# Interface mutations in a minibinder against HitA

The target was the HitA protein from Betaproteobacteria: MTDCIFCKIVSKDIPASIVYEDDDMVCFKDINPSAPVHLLLIPKTHFDSLAHAKPEHEALLGKMMMKVPQIAADNGLANGFKTQINTGKGGGQEVFHLHIHILGRPA

The starting design was a 76-residue minibinder: SGEEAEDEALMAAVTAMMKLLPKIPVSDIKYLIRWARKRLRKAKKRGAKARRLIRLLRRFLRRARRVLRRKRRAAQ

In silico complex, binder last:
């Protein structure tokens, strides 16, 4: 656990609008949405970005990716959604805790 | 209303982040300042409906900038 703001959402020190949570991950509404539905899915384990993933993160990343369609459907995006990972400053990453954006417009 | 509920949730998050500013990384503080400036511009367009949010965001920005300056001095 580090001091980053997403770790503090995991620990509940910062309140968030959580839409899904299990032992491995939490998903919450982005506080500056760029689409009508804009969610952030994060691992509870901290690593800075996809470029910092290690072999032990393989199963976790698989679980997270497999959960995305269910989370999207549960939040009004059954007809389609965008899944985006920004990696590093050059890719537009601003918070250095891995997060998957789930974006869309409900049908 | 849904707009009022969103404002209340946002204000709760900003309040928690304000308390935690000394304990988070400089990069996160810089991100939050950029974010809060954008949010403040959006809130100002809503006028009186967003008065409480505007006041809170202004207070957050003042405190975040002060904490950022303090961390920069400590790193010199």
């Amino acid at each position: 656990m580090t001091d980053c703001i997403f770790c503090k959402i995991v620990s509940k020190d910062i309140p968030a609008s959580i839409v899904y949570e299990d032992d491995d991950m939490v998903c919450f509404k982005d506080i500056n949405p760029s689409a009508p539905v804009h969610l952030l899915l994060i691992p509870k384990t901290h690593f800075d970005s996809l470029a910092h993933a290690k072999p032990e993160h393989e199963a976790l990343l698989g679980k997270m990716m497999m959960k995305v369609p269910q989370i999207a459907a549960d939040n009004g995006l059954a007809n389609g959604f965008k899944t985006q990972i920004n990696t590093g400053k050059g890719g537009g990453q601003e918070v250095f805790h891995l997060h998957i954006h789930i974006l869309g417009r409900p049908a | 209303s849904g707009e009022e509920a969103e404002d209340e949730a946002l204000m709760a998050a900003v309040t928690a982040m304000m308390k935690l500013l000394p304990k988070i990384p400089v990069s996160d503080i810089k991100y939050l300042i950029r974010w809060a400036r954008k949010r403040l511009r959006k809130a100002k367009k809503r006028g009186a409906k967003a008065r409480r949010l505007i006041r809170l965001l202004r207070r957050f920005l003042r405190r975040a900038r002060r904490v950022l300056r303090r961390k920069r001095r400590a790193a010199q």

The site lay mostly on target loops and mixed hydrophobic residues (Ile5, Ile14, Pro15, Ile31, Val95) with charged ones (Asp3, Lys8, Asp13, Glu94). The binder met it with helix 1, helix 2 and the loop between them. All structures and outcomes described here were computed, and none was confirmed by experiment. Each variant was made from and compared with the baseline, the best design up to that point.

1. Leu20→Glu/Lys42→Gln increased predicted affinity and became the baseline. In helix 1, Leu20 had rested against target Lys8, Asp13 and Ile14. Glu20 still touched Ile14 and formed a salt bridge with Lys8, although it lay near the negative Asp13. In helix 2, Gln42 gave up a hydrogen bond to target Asn32. The salt bridge may have helped, but neither mutation was tested alone.

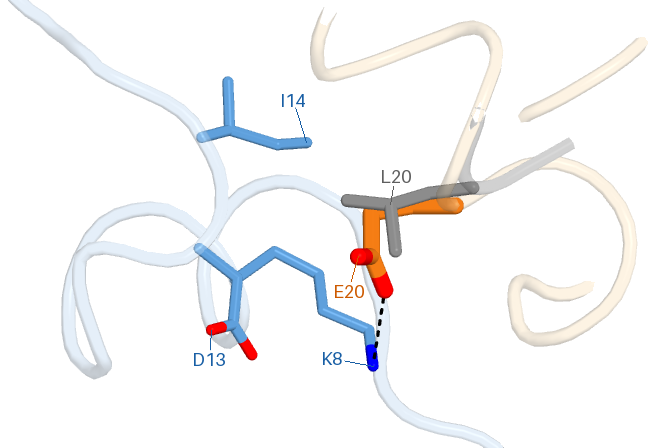
Leu20→Glu beside target Lys8, Asp13 and Ile14, with the old side chain gray, the new one orange and target residues blue. Dashes in these pictures mark polar contacts in a single prediction; only those that persist from model to model count as bonds in the text.

2. Glu20→Asp/Ile24→Val ranked far lower. The binder could not be placed reliably, so its new contacts were unknown. Both side chains were shorter and may have failed to reach their partners: target Lys8 for the acid, and Ile5 and Lys8 for loop position 24.

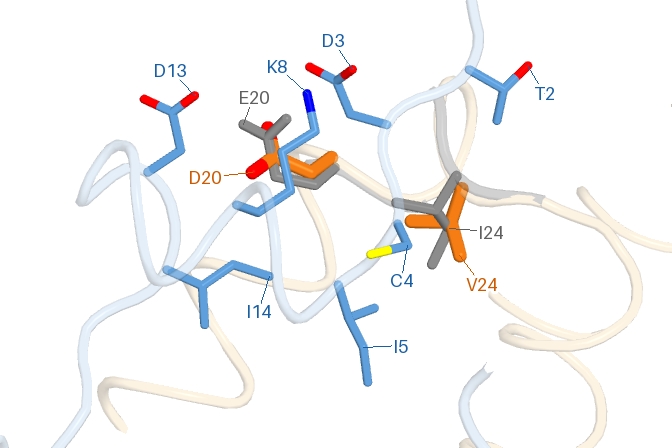
Glu20→Asp/Ile24→Val laid onto the baseline pose, near target Ile5, Lys8, Asp13 and Ile14.

3. With Lys23→Ser/Tyr31→Leu, computed binding went down. Ser23, replacing a peripheral loop lysine, gained hydrogen bonds to target Lys8 and the Asp3 backbone. In helix 2, Tyr31 had covered target Ile5, Glu94 and Val95, whereas leucine reached only Glu94. The lost hydrophobic packing probably outweighed the new bonds.

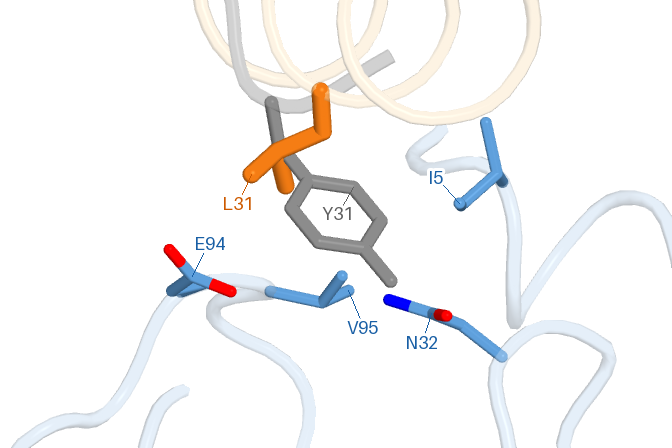
Tyr31→Leu with target Ile5, Asn32, Glu94 and Val95.

4. Tyr31→Trp decreased predicted affinity. Tryptophan retained target Glu94 and Val95, added Ile31 and hydrogen-bonded to Glu94. Like leucine, however, it lost target Ile5, suggesting that this contact mattered more than a larger ring.

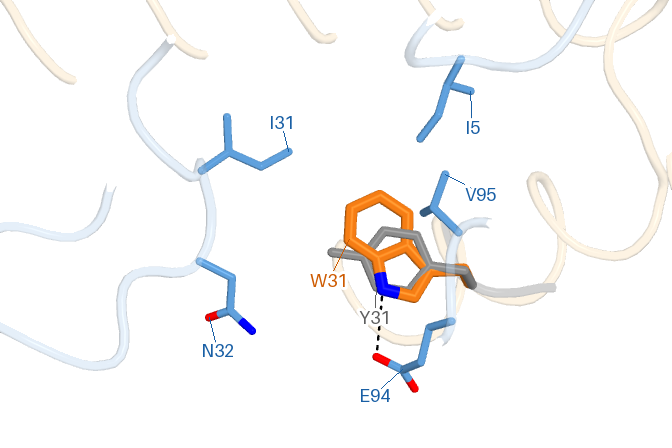
Tyr31→Trp among target Ile5, Ile31, Glu94 and Val95.

5. Predicted affinity was lower for Glu20→Tyr/Ile24→Tyr. Tyr20 lay against target Lys8 and Asp13, without the salt bridge or the Ile14 contact. Tyr24 kept target Ile5 but lost Lys8. A new contact between binder Lys23 and target Asp3 apparently did not compensate.

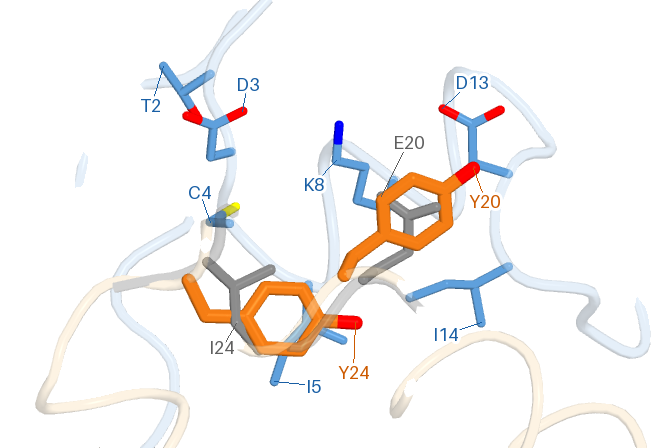
Glu20→Tyr/Ile24→Tyr facing target Ile5, Lys8, Asp13 and Ile14.

6. Glu20→Tyr alone also ranked lower. The salt bridge and the target Ile14 contact again disappeared, and binder Ile24 lost its packing against target Lys8. Tyrosine at 20 was thus unfavorable by itself, perhaps because its bulky ring fitted poorly beside Ile14.

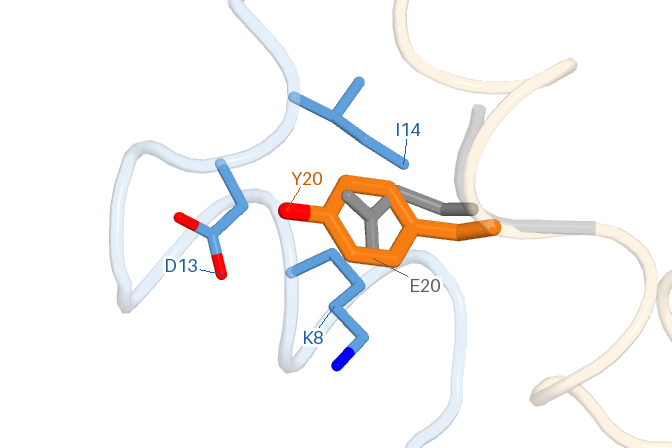
Glu20→Tyr with target Lys8, Asp13 and Ile14.

7. Ile24→Gln sent computed binding sharply down, and no dependable arrangement of the complex emerged. Isoleucine had lain against target Ile5 and Lys8. A polar amide was probably a poor match for Ile5 and the hydrocarbon stem of the lysine.

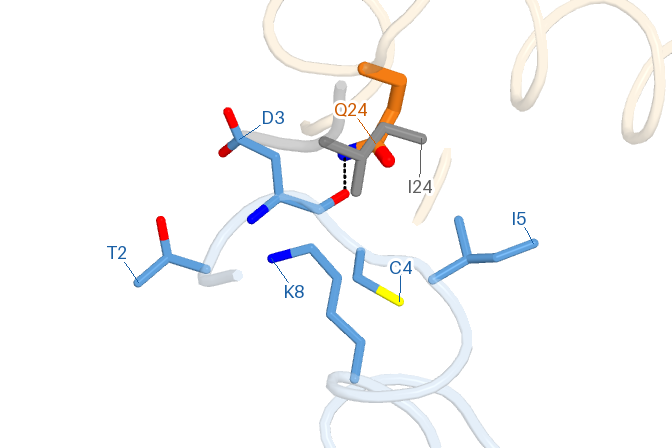
Ile24→Gln near target Asp3, Cys4, Ile5 and Lys8.

8. Ala13→Trp/Asp28→Ile gave much lower predicted affinity and left the binding mode uncertain. In helix 2, Asp28 had touched target Cys4 and hydrogen-bonded to the Ile5 backbone, a bond that an isoleucine side chain cannot make. Tryptophan may also have crowded target Ile14 and Pro15, which Ala13 in helix 1 had only grazed.

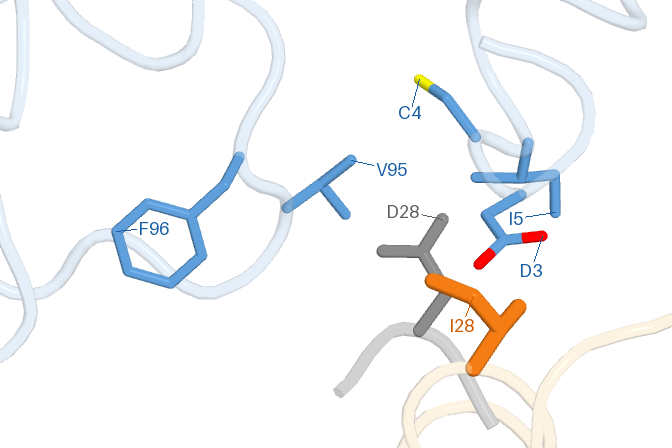
Asp28→Ile beside target Cys4, Ile5, Val95 and Phe96.

9. Predicted affinity decreased greatly with Glu20→Ile/Leu32→Ile. Ile20 kept target Ile14 but lost Lys8, while Ile32 in helix 2 hardly reached target Ile5, against which leucine had packed. The binder loop also lost contacts with target Lys8 and Cys4. Isoleucine branches close to the backbone, which may have suited these helical positions poorly.

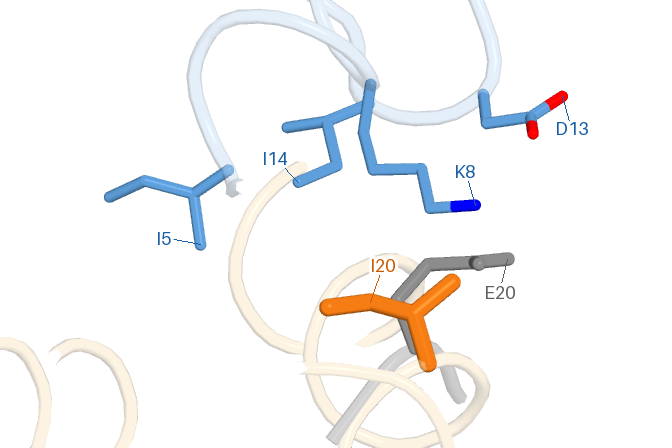
Glu20→Ile with target Ile5, Lys8, Asp13 and Ile14.

10. Glu20→Lys/Ile24→Gln ranked far lower and yielded no trustworthy placement. Lys20 might have repelled target Lys8, but Gln24 alone had already produced a large drop, so the cost of reversing the charge could not be judged.

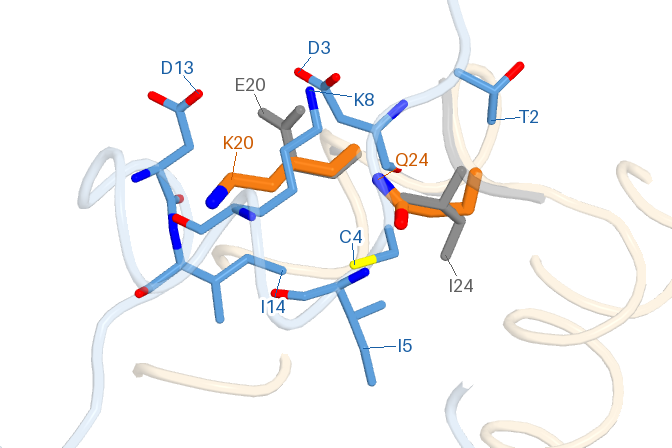
Glu20→Lys/Ile24→Gln superimposed on the baseline pose, near target Ile5, Lys8, Asp13 and Ile14.

11. For Leu10→Ile/Glu20→Ala, computed binding went down steeply. Position 10 in helix 1 lost its hold on target Ile31. Ala20 still touched target Lys8 but offered neither a salt bridge nor contact with Ile14. Either loss of grip along the helix could have contributed.

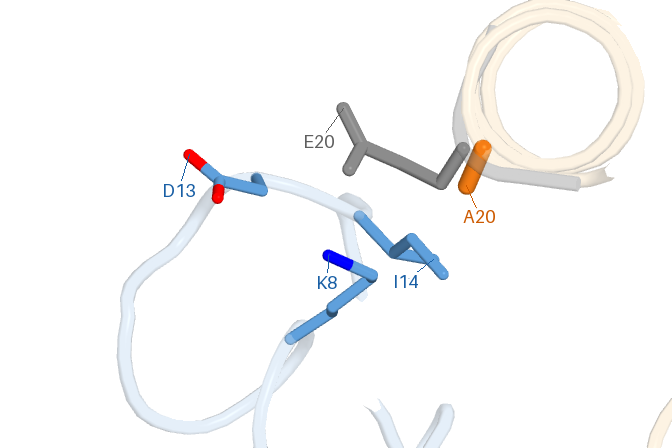
Glu20→Ala facing target Lys8, Asp13 and Ile14.

12. Ala16→Arg/Asp28→Tyr caused a large decrease in predicted affinity, with no well-defined complex. Ala16 in helix 1 had sat against target Ile14 and Pro15, where a long, charged arginine may not have fitted. Tyrosine probably could not reproduce the compact aspartate's hydrogen bond to the target Ile5 backbone.

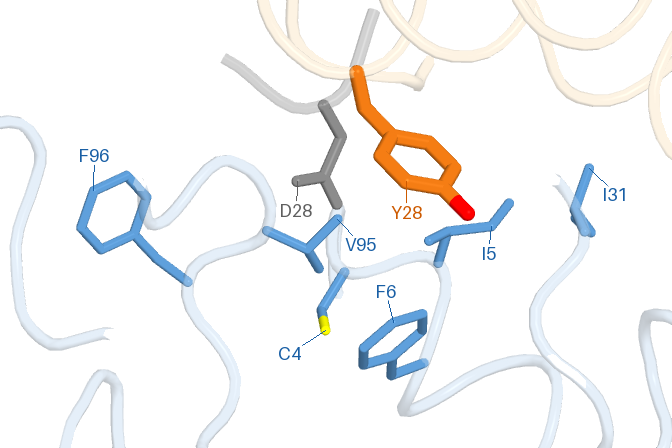
Asp28→Tyr among target Cys4, Ile5, Phe6, Val95 and Phe96.

13. Predicted affinity was far lower with Leu10→Phe/Lys23→Arg. Phe10 preserved the contact with target Ile31. Arg23 brought its positive charge close to target Lys8, which Lys23 had only brushed. Repulsion was a plausible cause, although a cost from the larger residue at 10 could not be excluded.

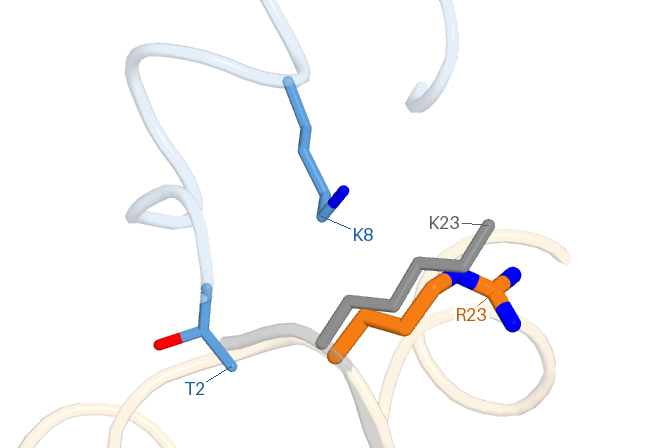
Lys23→Arg near target Thr2 and Lys8.

14. Trp35→Val ranked higher and replaced variant 1 as the baseline. Valine in helix 2 kept the tryptophan's contacts with target Ile31 and Asn32. Binder Lys38 now reached target Asn32, binder Pro25 touched target Asp3, and binder Glu20 no longer sat close to target Asp13. Removing bulk may have let the binder settle more comfortably across the site.

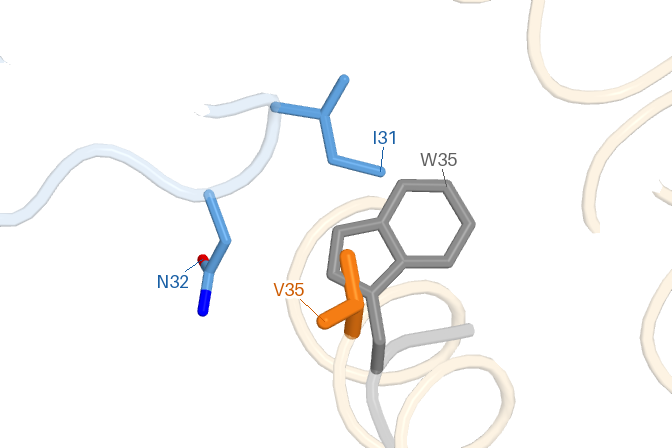
Trp35→Val beside target Ile31 and Asn32.

15. Glu20→Leu/Pro25→Lys increased predicted affinity, and both mutations entered the baseline. The restored Leu20 gave up the salt bridge to target Lys8 and lay against Asp13 and Ile14. In the loop, Pro25 had touched target Asp3 and Cys4; Lys25 kept Asp3 and formed a backbone-to-backbone hydrogen bond with it. Unlike proline, lysine has a backbone NH and allows more flexibility, which may have enabled that bond. The two mutations' contributions were not separated, but the salt bridge was dispensable in this setting.

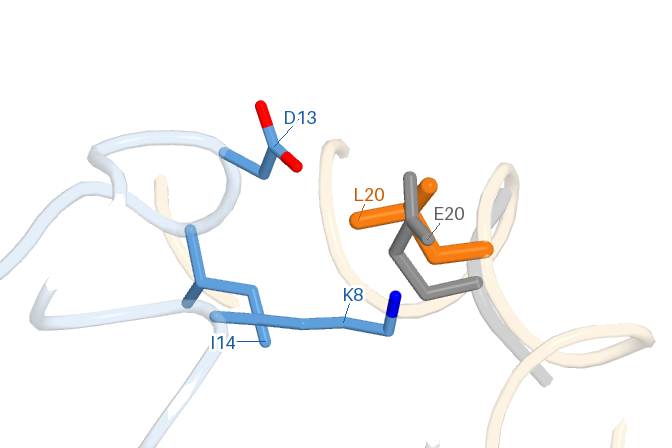
Glu20→Leu with target Lys8, Asp13 and Ile14.

16. With Asp28→Glu/Tyr31→Glu, computed binding went far down. Glu28 maintained the hydrogen bond to the target Ile5 backbone and added contact with Cys4. Glu31 lost the ring's packing against target Ile5 and Val95 and placed a negative charge beside Glu94, making it the likelier source of the drop.

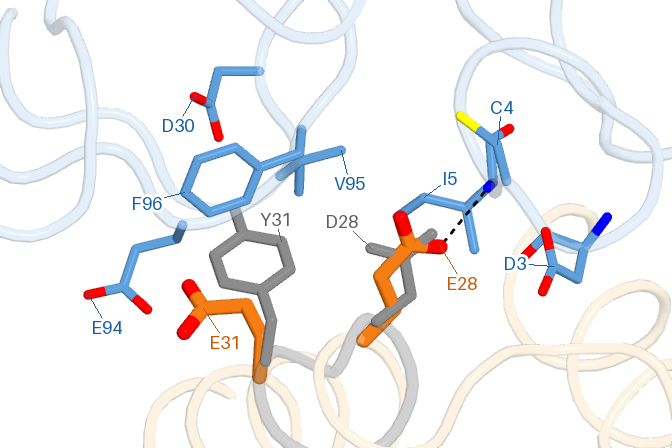
Asp28→Glu/Tyr31→Glu facing target Cys4, Ile5, Glu94 and Val95.

Variant 15 was the best design and ranked far higher than the start, from which it differed by Pro25→Lys/Trp35→Val/Lys42→Gln. Its sequence was: SGEEAEDEALMAAVTAMMKLLPKIKVSDIKYLIRVARKRLRQAKKRGAKARRLIRLLRRFLRRARRVLRRKRRAAQ

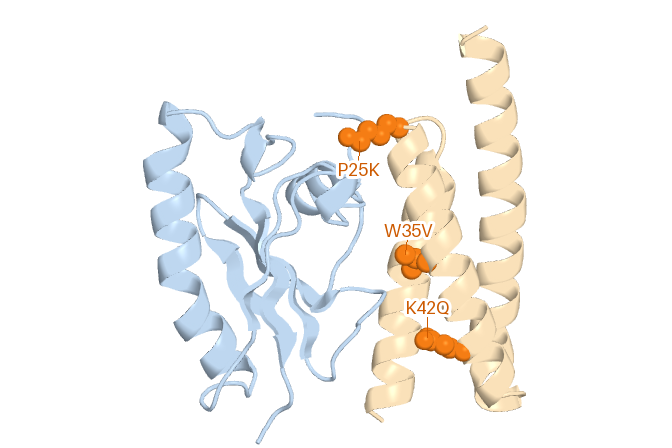
The final complex, with the target pale blue, the binder pale orange and side chains that differ from the start as orange spheres.

The predictions favored a binder that surrounded target Ile5 with aliphatic Ile24 and Leu32, aromatic Tyr31, and Asp28 as a hydrogen-bond acceptor for its backbone. Along helix 1 they favored nonpolar residues: Leu10 against target Ile31, a small Ala16 against Pro15, and Met17 and Leu20 against Ile14. Glutamate paired with target Lys8 was an alternative at 20. The preferred loop bonded through the backbone of residue 25 to target Asp3. In helix 2, a compact Val35 suited target Ile31 and Asn32 better than tryptophan. Binder Arg34 paired with target Glu94, Lys38 touched target Asn32 and Arg39 bonded to the target Ile31 backbone, although these, like Met17, were never varied.

The predictions directly disfavored tyrosine at binder position 20, polar glutamine at 24 and tryptophan at 31. Paired mutations gave less certain grounds for avoiding bulk at 13 and 16, hydrophobic or aromatic residues at 28, loss of the ring at 31, and like charges beside target Lys8 or Glu94.